Scientist: The target is a blue (type 1) copper domain-containing protein from Pseudomonadota.

Target sequence: MKNLGKGWLLAAWLAASAMASAGTQTVEISKFAFTPKEVTVAPGTKVAWVNHDEIPHTVSTRDKAFTSKALDTDDRYEHVFDKEGDYAYFCAVHPYMTGVVHVRKP

Starting minibinder: DREDKKKEYFNEMKEREKDYKKKVDDIIKNADEDEKEKKLEEALEDFKEAMKILMEMFLKKFMPDYYNQ

All structures and binding effects here are computed, not measured.

What happens to binding with I53F+L54Y?

Colleague: It is predicted to get much weaker. In the parent, binder Ile53 and Leu54 both rest against target Val93, and Leu54 also meets target Pro56. The variant has no reliable placement. Two aromatic rings may be too bulky here.

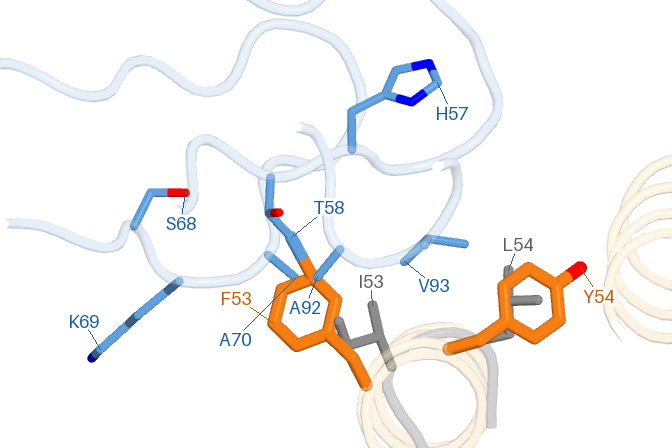
I53F+L54Y near target Ala92 and Val93, with old side chains gray, new ones orange and target residues blue. Each close-up shows one of several predicted models, with close polar atoms joined by dashes; the discussion ignores those that don't recur across predictions.

Scientist: Say what K5E+Y9G+L54V+K61M does to the interaction.

Colleague: It loosens the modelled interaction greatly, leaving no trustworthy pose. The changes remove the binder ring covering target Ile55 and Pro56, shorten binder Leu54 and erase the charge paired with target Asp72. Any of these could matter.

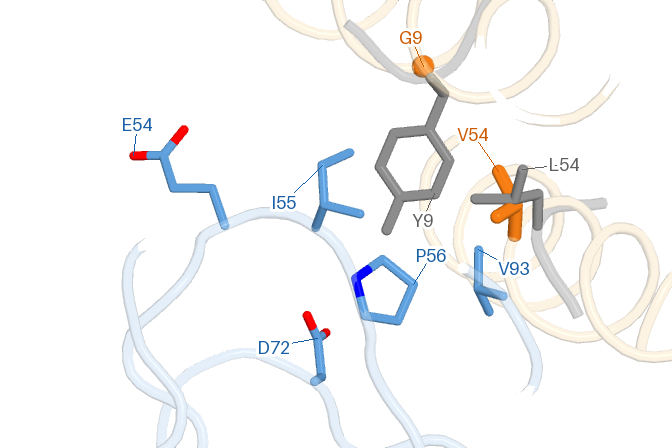
Y9G+L54V laid onto the parent's pose, by target Ile55, Pro56 and Val93.

Scientist: Your verdict on D19A+A50L: help, hindrance or neither?

Colleague: A large predicted hindrance, with no dependable pose. Binder Asp19 has no lasting target contact, whereas Ala50 sits against target Val93, so I suspect leucine lacks room.

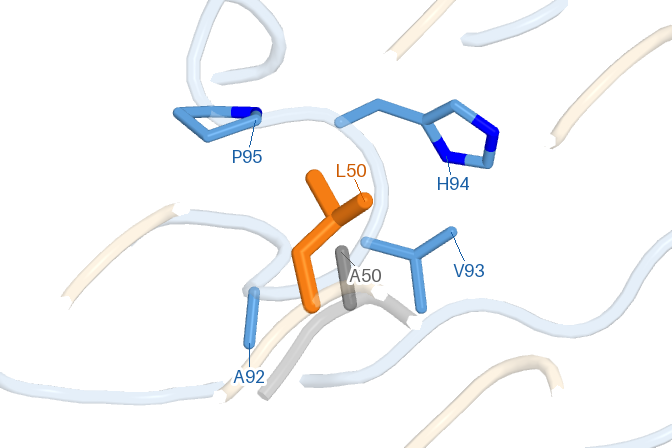
A50L beside target Ala92, Val93, His94 and Pro95.

Scientist: Is K5S+R16L good or bad news?

Colleague: Bad news: predicted binding suffers. Binder Ser5 gains a hydrogen bond to target Glu54, and Leu16 still touches target Val93, as arginine does. However, the salt bridge from binder Asp46 to target Arg62 disappears, which may outweigh the gain.

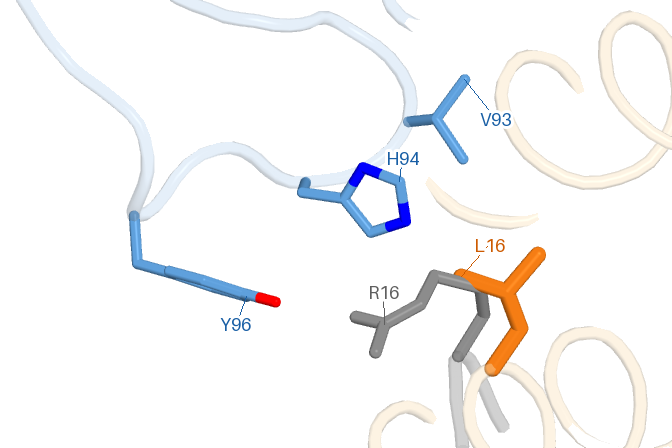
R16L beside target Val93, His94 and Tyr96.

Scientist: Does L54F+K61N bind better or worse than the parent?

Colleague: Far worse, by prediction. Binder Phe54 keeps leucine's partners and adds target Ile55, while Asn61 trades the salt bridge with target Asp72 for a hydrogen bond. Binder Lys5 and Arg16 gain polar contacts too, so the contacts don't readily explain the drop.

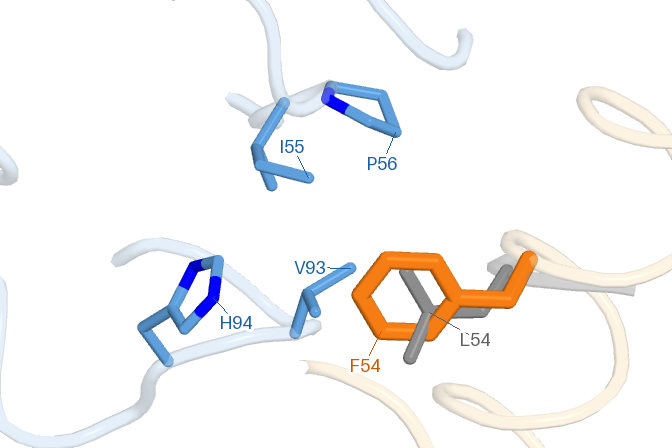
L54F among target Ile55, Pro56, Val93 and His94.

Scientist: Predict the effect of E8D+E12R+L54V on complex formation.

Colleague: It is predicted to be strongly disfavoured, with no clear binding position. The parent's Glu12 lies against target Phe32 and Ile55 and hydrogen-bonds to target His94. A longer, positive arginine may not suit that niche, though both accompanying changes also shorten contacting side chains.

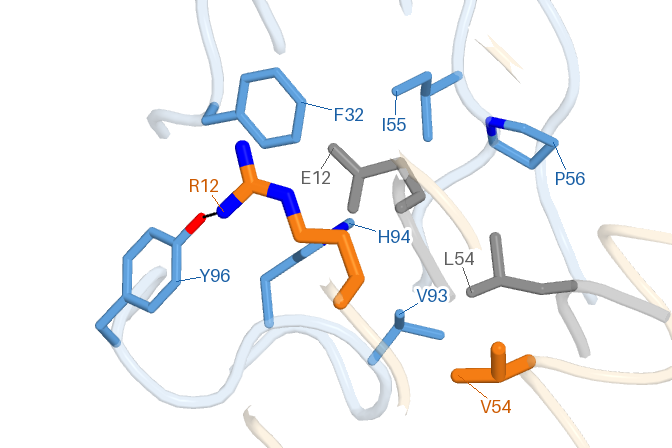
E12R+L54V near target Phe32, Ile55, Val93 and His94.

Scientist: What happens if we go with E12H+R16E+D19I+K61Y?

Colleague: Computed binding gets much weaker. Binder His12 keeps the hydrogen bond to target His94, but Glu16 only grazes target Val93, and Tyr61 cannot form the salt bridge with target Asp72. New contacts elsewhere apparently fail to compensate.

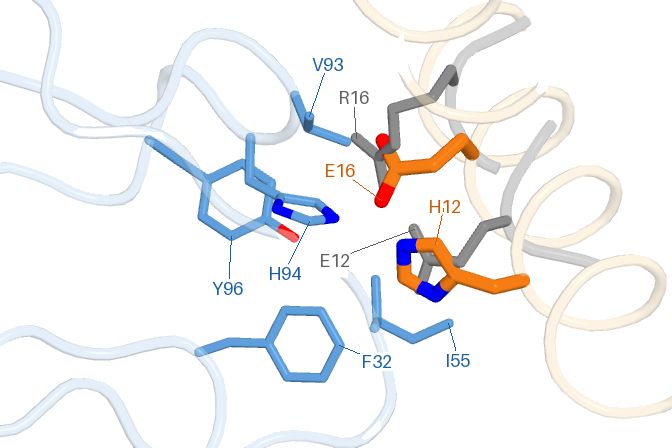
E12H+R16E near target Phe32, Ile55, Val93 and His94.

Scientist: Say what D4R+K5H+L44K does to the interaction.

Colleague: It tightens the predicted interaction, and this variant becomes the parent. Binder Arg4 forms a salt bridge with target Glu54, where aspartate has no stable contact. Binder His5 leans on that same glutamate and hydrogen-bonds to its backbone, while Lys44 stays off the target. Engaging Glu54 is the likely benefit, but the changes aren't separated.

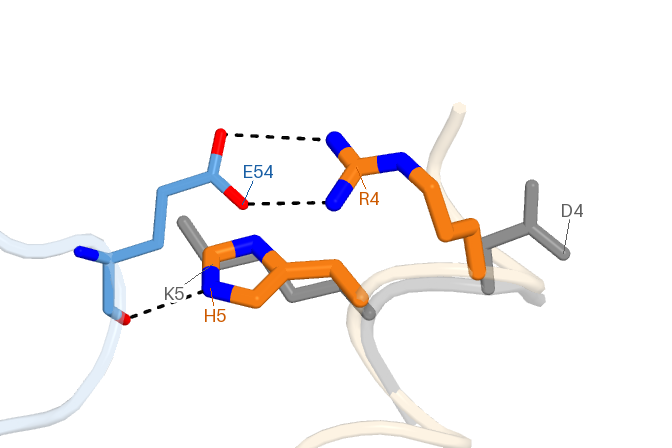
D4R+K5H beside target Glu54.

Scientist: Is R4G+Y9E+R16K+A50L a help, a hindrance or neither?

Colleague: A severe hindrance in the prediction, and the pose is uncertain. The binder gives up the arginine paired with target Glu54, puts a charge where Tyr9 covers hydrophobic target Ile55 and Pro56, and again enlarges Ala50. All are plausible costs.

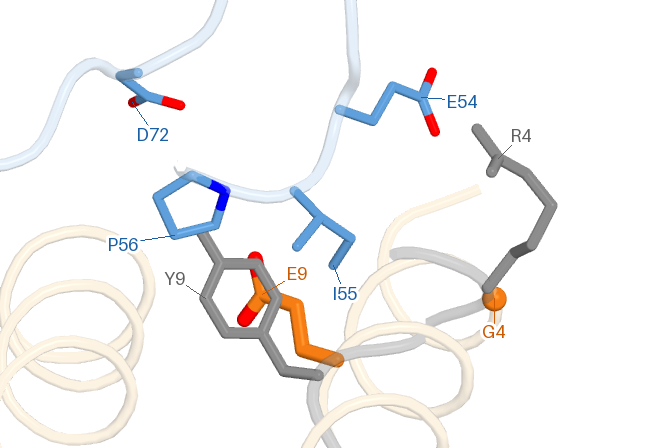
R4G+Y9E laid onto the parent's pose, by target Glu54, Ile55 and Pro56.

Scientist: Is R4K+H5F+A50K good or bad news?

Colleague: Bad news: expected binding falls sharply, with no convincing placement. Binder position 4 stays positive, but phenylalanine cannot make histidine's hydrogen bond, and Lys50 would bring a long, charged chain against the nonpolar target Val93.

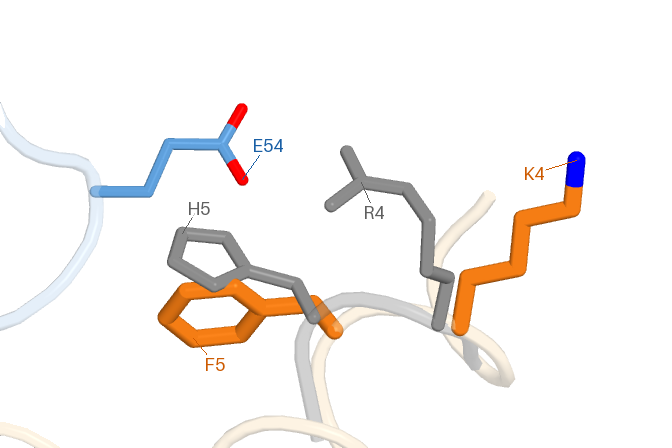
R4K+H5F laid onto the parent's pose, beside target Glu54.

Scientist: Is E12Q+I53P better or worse than the parent?

Colleague: Much worse in predicted binding, without a reliable pose. Proline probably disturbs the binder's second helix where Ile53 meets target Val93. Glutamine removes the charge beside target His94, but its own effect can't be distinguished.

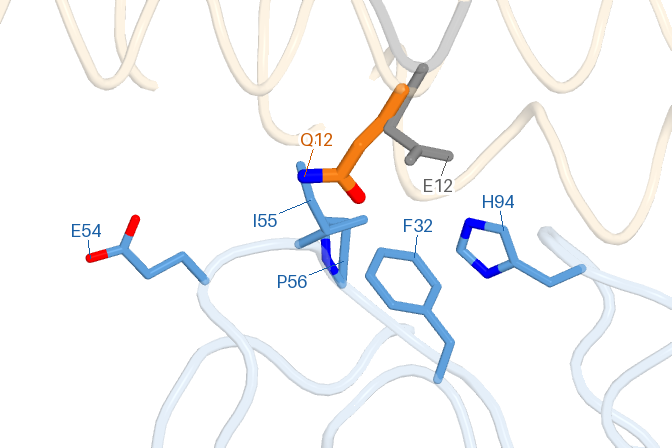
E12Q laid onto the parent's pose, near target Phe32, Ile55 and His94.

Scientist: Predict how E12S+A50W affects complex formation.

Colleague: It is predicted to be heavily disfavoured, and no clear arrangement emerges. Serine may be too short to reach target His94, and tryptophan too large for alanine's place against target Val93.

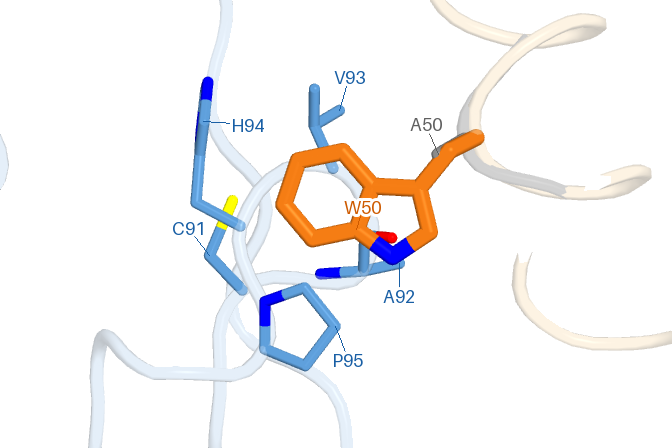
A50W laid onto the parent's pose, by target Ala92, Val93 and Pro95.

Scientist: What happens to binding with E8L+Y9M?

Colleague: It is predicted to improve, so both changes carry forward. The parent's Glu8 sits near the like-charged target Glu54, and leucine plausibly replaces repulsion with packing. Binder Met9 keeps target Pro56 but loses Ile55. Binder His5 and Glu12 also shed some packing, so a better variant need not touch more.

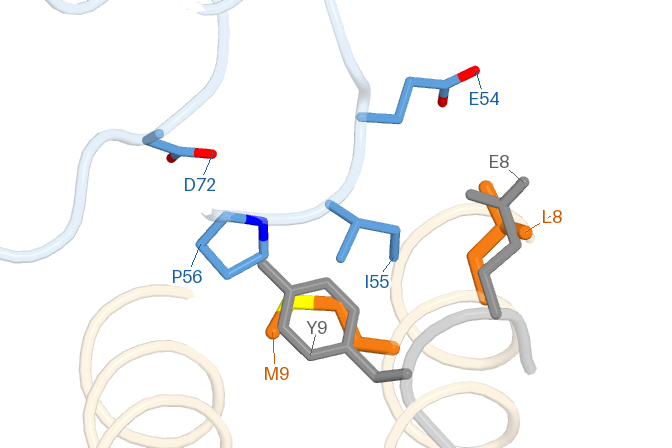
E8L+Y9M near target Glu54, Ile55 and Pro56.

Scientist: Say what E12I+A50G+I53V+L54K does to the interaction.

Colleague: It loosens the computed interaction drastically, leaving the pose unresolved. Isoleucine cannot keep the hydrogen bond to target His94. Around target Val93, the other changes trim hydrophobic side chains and introduce a charge, and glycine may also weaken the helix.

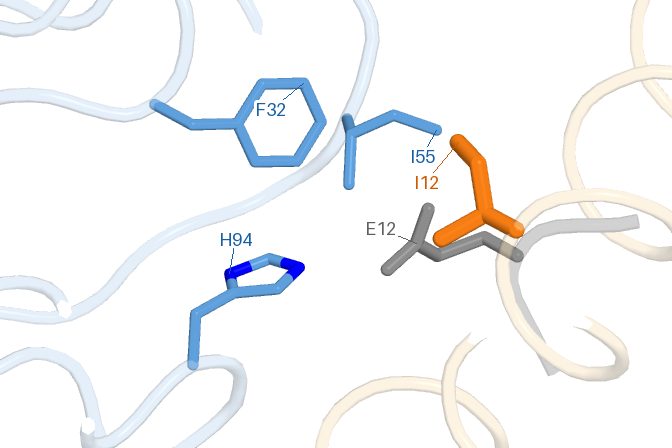
E12I laid onto the parent's pose, among target Phe32, Ile55 and His94.

Scientist: Your verdict on H5K+M9Y+D34K+E42M: help, hindrance or neither?

Colleague: A predicted help, and this becomes the parent. Binder Tyr9 again covers target Ile55 and Pro56, and Met42 makes a new contact with target Arg62. Binder Lys5 only brushes target Glu54, and Lys34 has no lasting contact. The added packing may be responsible, and the hydrogen bond from binder His5 seems dispensable.

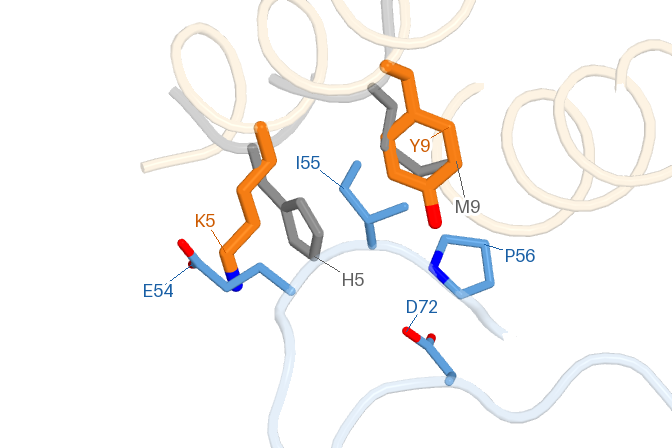
H5K+M9Y near target Glu54, Ile55, Pro56 and Asp72.

Scientist: Is Y9F+E35D+A50E good or bad news?

Colleague: Bad news: modelled binding suffers greatly. Binder Phe9 keeps tyrosine's packing partners, and Asp35 stays off the interface. Binder Glu50 lies against target Val93 and Pro95, while binder Asp46 loses its contact with that proline. A charge on this nonpolar patch is my main suspect, though the missing tyrosine hydroxyl could contribute.

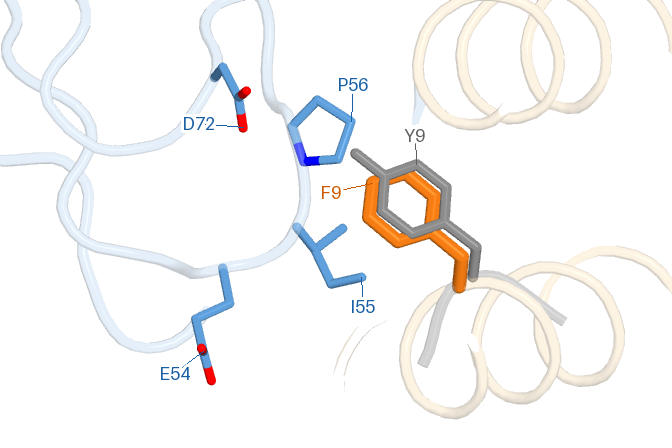
Y9F near target Ile55, Pro56 and Asp72.

Scientist: Which variant is best overall?

Colleague: The one made by H5K+M9Y+D34K+E42M. With binder positions 5 and 9 restored, it differs from the start by D4R+E8L+D34K+E42M+L44K. It is predicted to bind far better than the start, with a confidently modelled interface.

Final sequence: DRERKKKLYFNEMKEREKDYKKKVDDIIKNADEKEKEKKLEMAKEDFKEAMKILMEMFLKKFMPDYYNQ

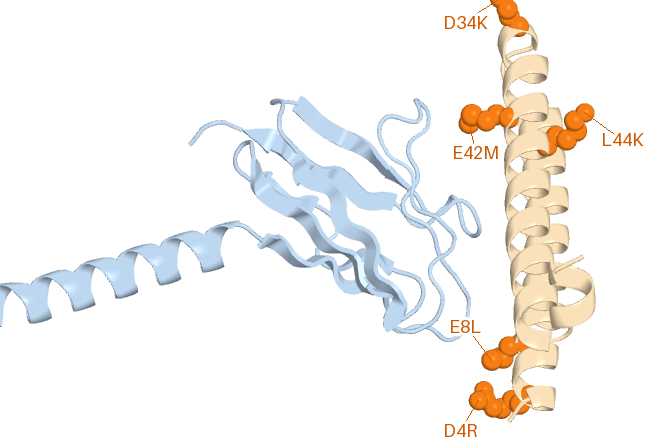
The final complex, with the target pale blue, the binder pale orange and side chains that differ from the start as orange spheres.

Scientist: What does this target want from a binder?

Colleague: The predictions favour a close hydrophobic fit over the target's loop residues Ile55, Pro56 and Val93. The binder supplies it with Tyr9, a small Ala50, aliphatic Ile53 and Leu54, and Met57, and methionine also appears tolerable at position 9. Alongside, binder Glu12 hydrogen-bonds to target His94, and binder Arg16 lies along target Val93 and His94.

Around that core, they favour complementary charges: binder Arg4, Asp46 and Lys61 facing target Glu54, Arg62 and Asp72, respectively. Nonpolar binder Leu8 and Met42 add packing against target Glu54 and Arg62.

They argue against an acid at binder position 8, bulk or charge at 50, aromatics at 53 and 54, helix breakers in the interface, and replacing Glu12. Every variant combines changes, so these preferences for single positions remain inferences.